# A nanobody against a bacterial ferritin-like domain

The starting design is a nanobody (VHH) that lies across the helices of a bacterial ferritin-like domain-containing protein. All structures and binding changes here are computed, not measured.

Target: MPAVTPKPVKTSDEAEDMLRFDLENEKETIRNYRRRIKQADELNEFALGEDLREILRDEQDHLNALATALGIDTPDPGIAD

Starting nanobody: QVQLQESGGGLVQPGGSLRLSCAASGSTSSIIIIGWYRQAPGKQREQVATIYGNLFTDYADSVKGRFTISRDNAKNTVYLQMNSLKPEDTAVYYCNALYKVSPRSFSSSWGQGTQVTVSS

Computed backbone of the complex, before any changes:
Amino acid sequence: MPAVTPKPVKTSDEAEDMLRFDLENEKETIRNYRRRIKQADELNEFALGEDLREILRDEQDHLNALATALGIDTPDPGIAD
Amino acid sequence: QVQLQESGGGLVQPGGSLRLSCAASGSTSSIIIIGWYRQAPGKQREQVATIYGNLFTDYADSVKGRFTISRDNAKNTVYLQMNSLKPEDTAVYYCNALYKVSPRSFSSSWGQGTQVTVSS
Repeated sequence: MPAVTPKPVKTSDEAEDMLRFDLENEKETIRNYRRRIKQADELNEFALGEDLREILRDEQDHLNALATALGIDTPDPGIAD
Repeated sequence: QVQLQESGGGLVQPGGSLRLSCAASGSTSSIIIIGWYRQAPGKQREQVATIYGNLFTDYADSVKGRFTISRDNAKNTVYLQMNSLKPEDTAVYYCNALYKVSPRSFSSSWGQGTQVTVSS
């Protein structure tokens, strides 16, 4: 799922709140991609799985960038249950 | 490049139904992920329903059991069947496609949006 970057906010507190919101959305997005990659592998849908892995790499970079902007270590999104 | 056009929005009573359409054109064979998002006034855009390839569907918890996403590859169209509509479903609904432009390079396209208003 592509990330949606909101417009810059007017204050530093509002900017941090938006970044934290984006971080949580990105974590959920990465969890969903991890789950769908695993399912694609189970079904031998390797072409889809390859495309999802490439997209996931970009989403991981975005998560790292959000964590950097917040001054925190990149969190582990986990894997879908 | 992929272009998307939504249609099917409108005014409906609570409990009613609508079917949204998202017609895709251009490099449609490059589409990997396509789905529906919505944005209510004063809120951030949120995911509603998504298809990965032709296989997996995801739904927001708030719409599970009421909304169904489907895809007609022959028409390059994705549908959102919305049943048991509630006032909180009122929003502009957007179609989004994520597609491959070259190896390791992806882009996304948004439609213009279609208004859904659920009101008694």

Numbering runs sequentially along each chain, without an antibody scheme. The binder's CDR2 covers the region around target Arg36, CDR1 rests on a largely hydrophobic stretch that includes target Leu52 and Ile55, and CDR3 reaches the target's acidic Asp51 and Glu54. Each round modifies the template, meaning the best design so far.

## CDR2 and the Arg36 helix

Round 1 changes the binder's Phe56 to Val and Asp58 to Arg. In CDR2, Phe56 packs against target Arg36, Gln39, Ala40, Leu43 and Leu48, while Asp58 forms salt bridges with target Arg35 and Arg36. With these substitutions, predicted binding is reduced. No reliable pose emerges, plausibly because valine covers less surface and the new arginine faces positive charges.

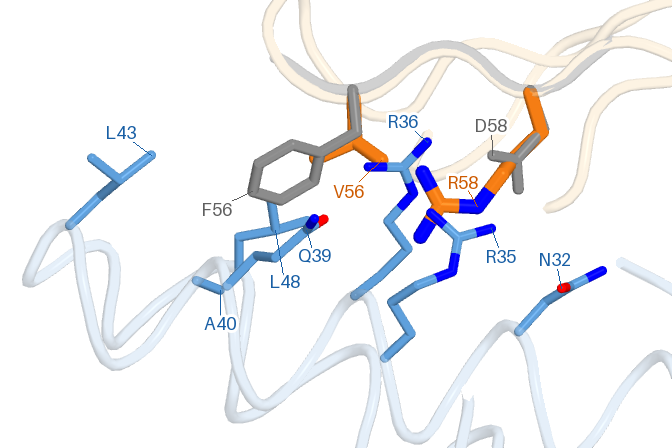
Phe56 to Val and Asp58 to Arg on the template's pose near target Arg35, Arg36 and Leu43, with old side chains gray, new ones orange and target residues blue. Dashes in these pictures mark polar contacts in a single prediction; a bond that most other predictions lack is treated as absent in the text.

Round 2 pairs Phe56 to Gln with Thr50 to Ile, at a CDR2 position lacking any stable target contact. This binder is predicted to grip the target far worse. Its placement is uncertain, and a polar amide may be a poor substitute for the ring beside the target's leucines.

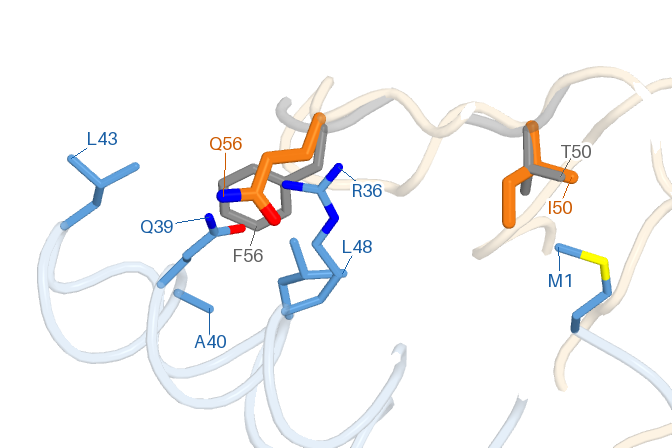
Phe56 to Gln and Thr50 to Ile on the template's pose, with target Met1, Arg36, Leu43 and Leu48.

Round 3 makes Thr50 to Val, Phe56 to Glu and Asp58 to Glu, plus Leu98 to Tyr in CDR3, where the leucine touches target Pro2 and Ile55. Computed affinity moves sharply downward, again without a dependable pose. A charge on Phe56's hydrophobic site is one suspect, and the starting design remains the template.

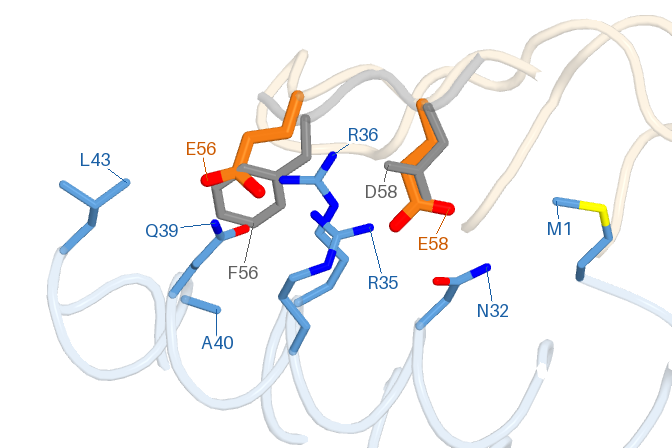
Phe56 to Glu and Asp58 to Glu on the template's pose, beside target Arg35, Arg36 and Leu43.

## The loops around Asp51, Glu54 and Ile55

Round 4 changes Arg104 to Gly and Phe106 to Tyr in CDR3. The arginine only grazes target Glu54, and the phenylalanine packs on target Glu54 and Ile55. Should the binder carry both, its affinity is expected to rise. Gly104 hydrogen-bonds to target Glu54 through its backbone, while Tyr106 keeps the ring's packing and hydrogen-bonds to target Asp51 and Glu54. A hydroxyl seems well suited to this acidic edge, though either substitution could contribute. Both enter the template.

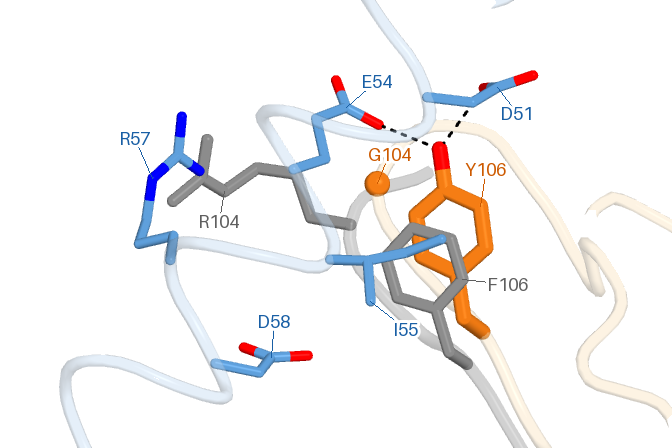
Phe106 to Tyr and Arg104 to Gly beside target Asp51, Glu54 and Ile55.

Round 5 makes Ile33 to Tyr, Gly53 to Ala, Phe56 to Trp and Gly104 to Ala. Ile33 in CDR1 sits on target Tyr33 and Leu52, Gly53 skims target Leu48, and Phe56 and Gly104 hold their sites at target Arg36 and Glu54. In the model, this variant seems to bind far less strongly than the template. It has no trustworthy pose, and since every substitution adds bulk, crowding is possible.

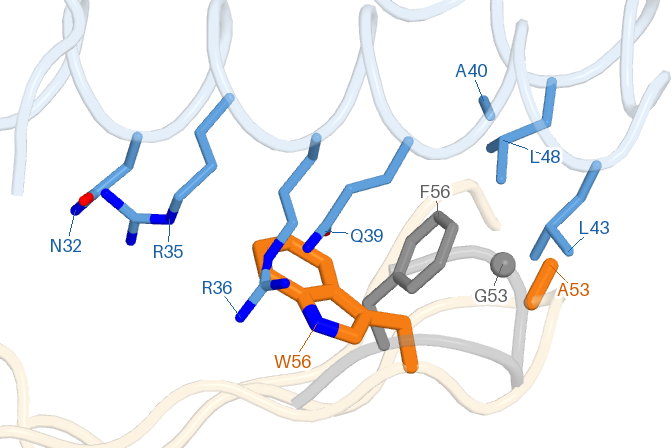
Phe56 to Trp and Gly53 to Ala on the template's pose, near target Arg36, Leu43 and Leu48.

Round 6 changes Ile33 to Ala and Tyr106 to Arg, replacing the residue on target Leu52 and the ring bonded to target Asp51 and Glu54. With these applied, modelled binding is reduced. Ala33 makes no stable contact. Arg106 forms salt bridges with target Glu54 and Asp58 but loses target Asp51, so charge pairing apparently cannot repay what the two old side chains supplied.

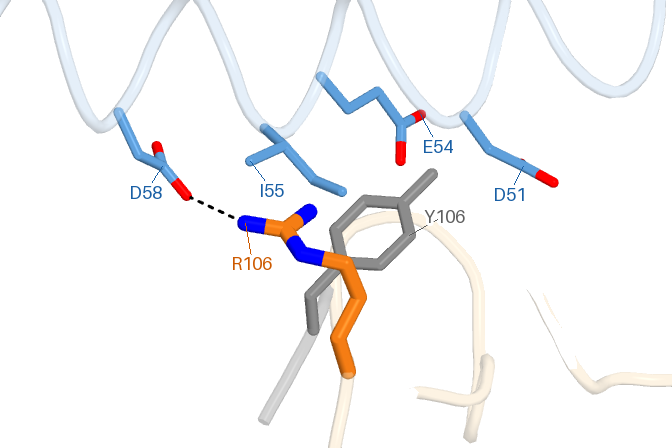
Tyr106 to Arg with target Asp51, Glu54, Ile55 and Asp58.

Round 7 makes Tyr52 to Glu, Leu55 to Met and Lys100 to Asp. The binder's Tyr52 packs on target Tyr33 and Arg36, its Leu55 touches target Glu45, and Lys100 pairs with target Asp51. The predicted grip is much worse, and the binder cannot be placed with confidence. Turning a salt bridge into facing acids is a likely contributor.

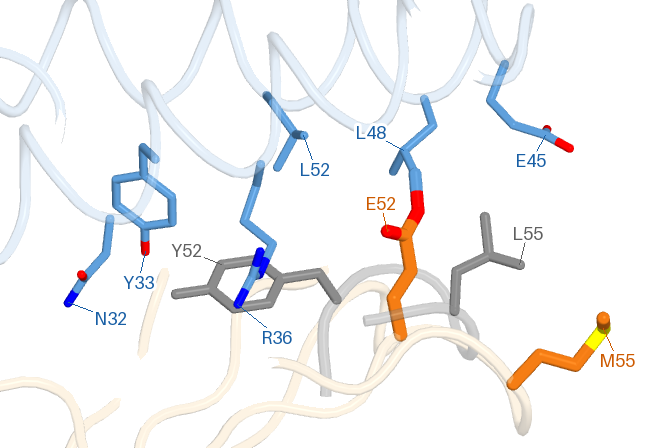
Tyr52 to Glu and Leu55 to Met near target Tyr33, Arg36 and Glu45.

Round 8 combines Ile32 to Arg, Ile33 to Val, Tyr52 to Glu and Tyr106 to Ile. Ile32 in CDR1 packs on target Asp51 and Ile55, while the others hold the contacts already described. Computed affinity drops steeply, and no pose is convincing. Adding charges to packed surfaces while removing the tyrosine hydrogen bonds may explain this. The round 4 design stays as the template.

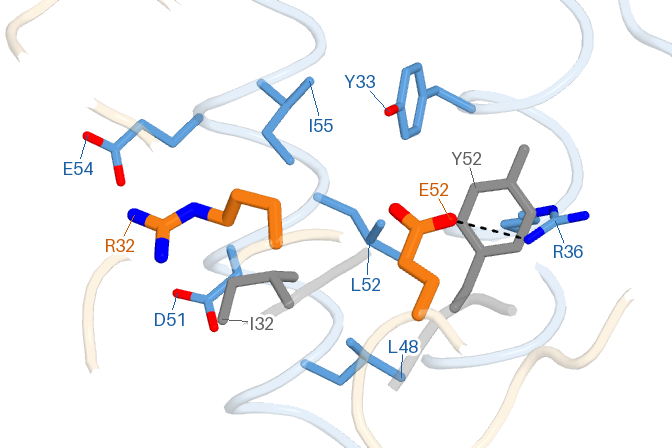
Tyr52 to Glu and Ile32 to Arg with target Tyr33, Arg36, Asp51 and Ile55.

## CDR2 and the Glu45 loop

Round 9 changes Gly53 to Phe, Phe56 to Thr and Thr57 to Trp. Gly53 and Phe56 lie toward the target's leucines, and Thr57's backbone hydrogen-bonds to target Arg36. Should the binder carry these, its affinity is predicted to fall. Trp57 keeps the backbone bond and packs on that arginine, but Phe53 finds no lasting contact and Thr56 only brushes target Arg36 and Gln39. Neighbouring aromatics seem unable to stand in for Phe56.

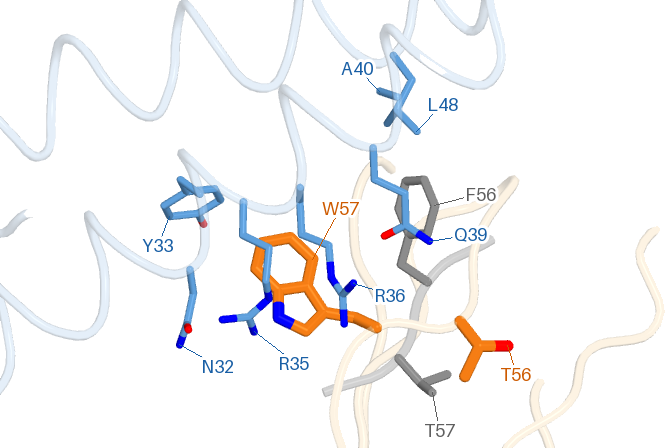
Phe56 to Thr and Thr57 to Trp near target Arg36, Gln39 and Ala40.

Round 10 makes Leu55 to Val, beside target Glu45, and Asp58 to Glu, opposite target Arg35 and Arg36. This variant appears in the model to bind about as strongly as the template. Glu58 preserves the salt bridges, and Val55 reaches target Leu43 and Leu48 as well as Glu45, while the binder's Ile33 and Tyr52 lose some packing. Gains and losses may cancel, and the template is kept.

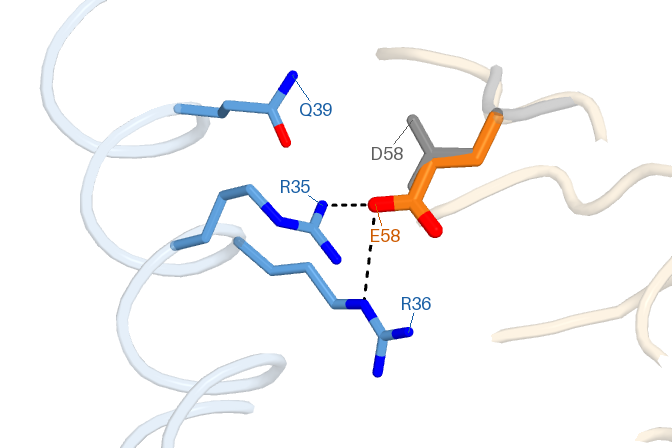
Asp58 to Glu with target Arg35, Arg36 and Gln39, the old binder laid onto the new pose.

Round 11 changes Tyr52 to Phe, against target Tyr33 and Arg36, and Lys100 to Phe, opposite target Asp51. With both applied, binding is predicted to weaken. Phe52 packs on target Arg36 and Leu52. Phe100 touches target Asp51 without a salt bridge, and Tyr106 shifts from that residue to target Asp58. Losing both polar partners of this carboxylate is the likeliest cost.

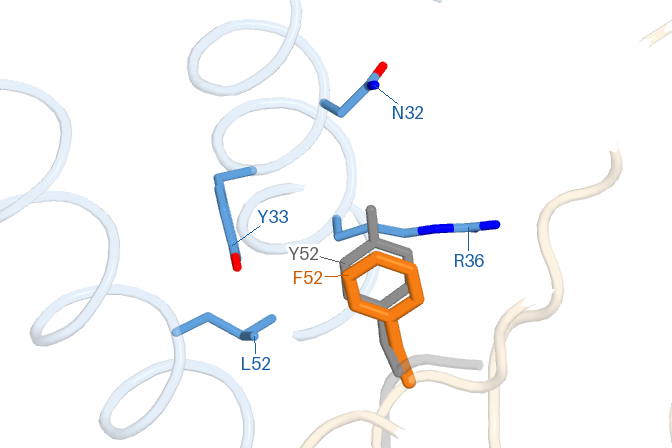
Tyr52 to Phe among target Tyr33, Arg36 and Leu52.

Round 12 makes Leu55 to Tyr and Gly104 to Asn, at the contacts with target Glu45 and Glu54 respectively. This binder is expected to grip worse. Tyr55 gains a hydrogen bond to target Glu45, but Asn104 hardly reaches target Glu54, and Tyr106 stops packing on target Asp51. The loosening in CDR3 may outweigh the new bond, and the template stands.

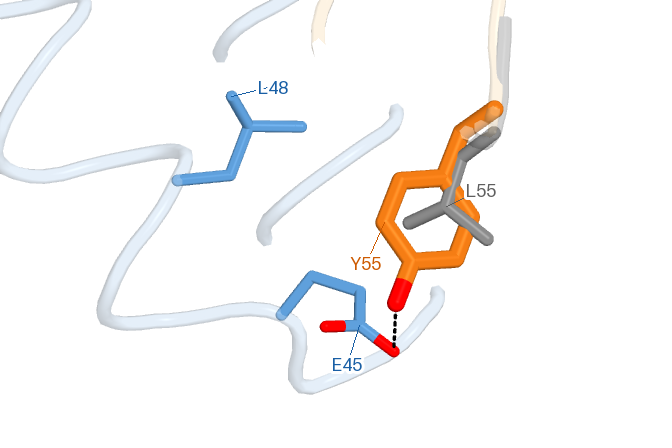
Leu55 to Tyr beside target Glu45 and Leu48.

## The hydrophobic centre and its rim

Round 13 makes Ile33 to Val, Thr57 to Ile, Leu98 to Thr and Ser107 to Leu. Ile33 touches target Tyr33 and Leu52, Thr57 binds target Arg36 through its backbone, Leu98 rests on target Ile55, and Ser107 has no regular partner. Predicted affinity moves upward. Val33 retains only target Tyr33, the other positions keep their roles, and the binder's framework Gln44 picks up target Met18. These contacts do not really explain the gain, but the whole set joins the template.

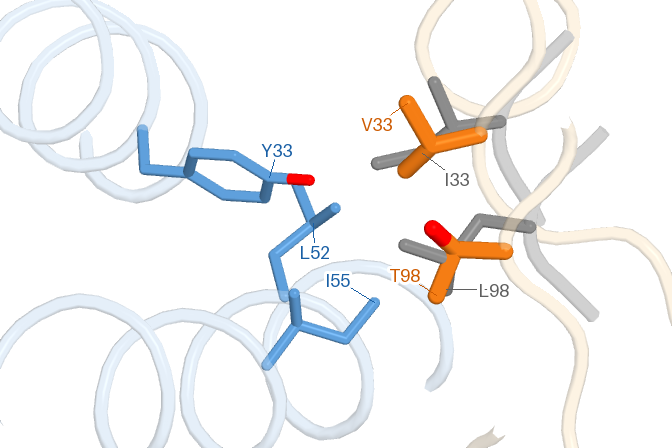
Ile33 to Val and Leu98 to Thr with target Tyr33, Leu52 and Ile55.

Round 14 changes Tyr52 to Val, Gly53 to Ala, Leu55 to Phe and Phe56 to Leu, across the CDR2 face that spans target Tyr33 to Leu48. With this set, affinity is expected to fall. The pose shifts, and Val52, Ala53 and Phe55 all pack on target Leu48. Leu56 keeps target Gln39, Ala40 and Leu43 but lets go of Arg36, so leucine may cover this site less well than the ring.

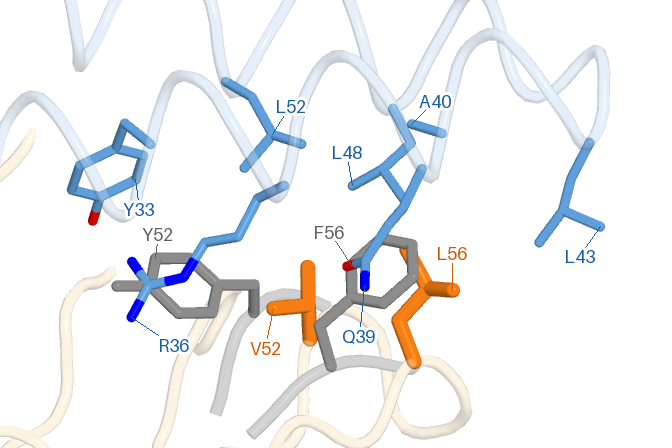
Phe56 to Leu and Tyr52 to Val near target Arg36, Leu43, Leu48 and Leu52.

Round 15 makes Tyr52 to Thr, Asn54 to Asp and Gly104 to His. Tyr52 lies on target Tyr33 and Arg36, Asn54 has no consistent contact, and Gly104 offers its backbone to target Glu54. The variant seems, by prediction, to bind more strongly than the template. Thr52 packs on target Leu48 and Leu52, Asp54 stays free, and His104 both hydrogen-bonds to and packs on target Glu54. The binder's Val33 now touches target Arg36, and its framework Gln47 hydrogen-bonds to target Asn32 and Arg36, while Ile57 loses its backbone bond.

The same Gln47 bonds appear in round 14, so the difference may lie in retaining Phe56 and adding the histidine. All three substitutions are carried forward.

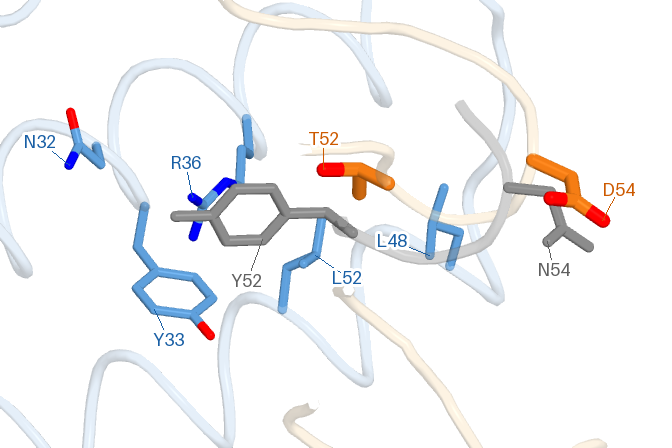
Tyr52 to Thr and Asn54 to Asp with target Tyr33, Arg36, Leu48 and Leu52.

Round 16 changes Phe56 to Tyr and Tyr106 to Phe, adding a hydroxyl to the ring by target Ala40 and removing the one bonded to target Asp51 and Glu54. With these applied, computed binding is reduced. Tyr56 loses target Ala40 and Leu43, and Phe106 packs as before without the hydrogen bonds. A hydroxyl appears to suit the acidic site better than the nonpolar one.

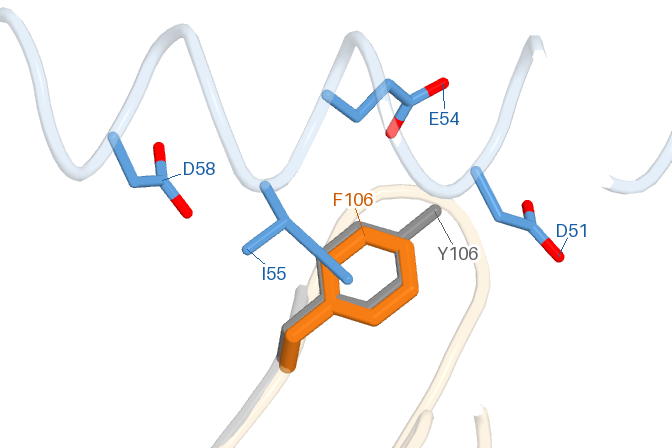
Tyr106 to Phe beside target Asp51, Glu54 and Ile55.

Round 17 makes Thr52 to His, Leu55 to His, Phe56 to Glu and His104 to Lys, replacing contacts with target Leu48 and Leu52, Glu45, the Arg36 to Leu43 stretch, and Glu54. The modelled grip is far worse. The binder adopts a different pose, with Glu56 near the like charges of target Asp13 and Glu16 and the other new residues scarcely in contact. Stripping CDR2 of its hydrophobic face probably dislodges it, and the template is unchanged.

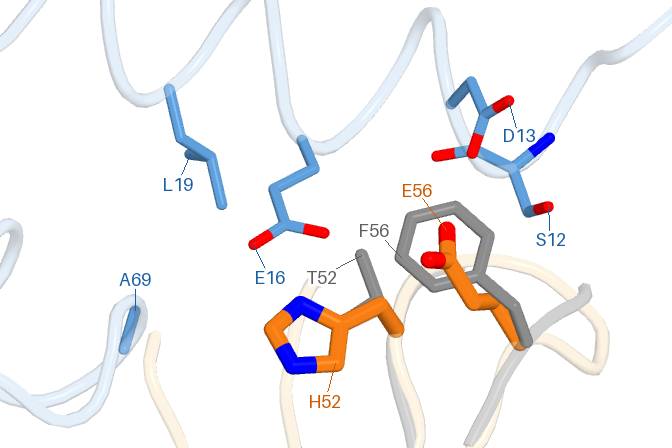
Phe56 to Glu and Thr52 to His near target Asp13, Glu16, Leu19 and Ala69, the old binder laid onto the new pose.

## What the target wants

The best design is that of round 15, which combines the substitutions of rounds 4, 13 and 15. Its interface is confidently modelled, and it is predicted to bind far better than the start.

Final nanobody: QVQLQESGGGLVQPGGSLRLSCAASGSTSSIIVIGWYRQAPGKQREQVATITGDLFIDYADSVKGRFTISRDNAKNTVYLQMNSLKPEDTAVYYCNATYKVSPHSYLSSWGQGTQVTVSS

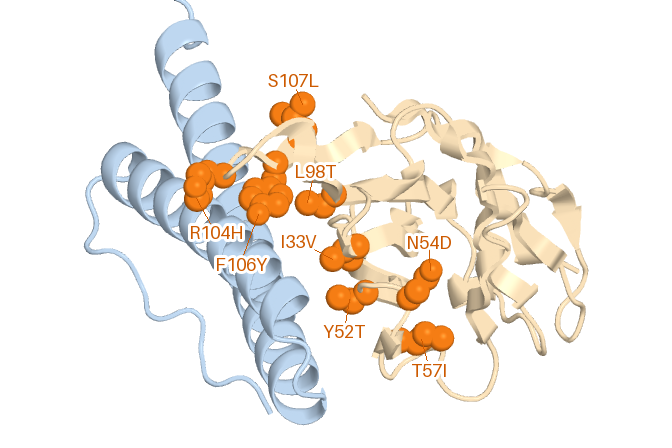
The final complex, with the target pale blue, the binder pale orange and side chains that differ from the start as orange spheres.

The predictions favor phenylalanine at binder position 56, spread over target Arg36, Gln39, Ala40 and Leu43. Every variant replacing it fares worse, although each carries other substitutions too. On the target's acidic side, they favor Lys100 against Asp51, His104 against Glu54, and Tyr106 hydrogen-bonding to both while packing on Ile55.

Between these sites, compact branched side chains fit: the binder's Ile32 and Thr98 on target Ile55, Val33 on target Tyr33 and Arg36, and Thr52 on target Leu48 and Leu52. At the rim, leucine or valine serves at binder position 55, and framework Gln44 and Gln47 add hydrogen bonds. Either acid is tolerated at binder position 58, though it makes no stable contact in the final model.

The predictions argue against acids at binder positions 52, 56 and 100, against alanine or a bulky ring at 33, and against giving up the hydroxyl of Tyr106.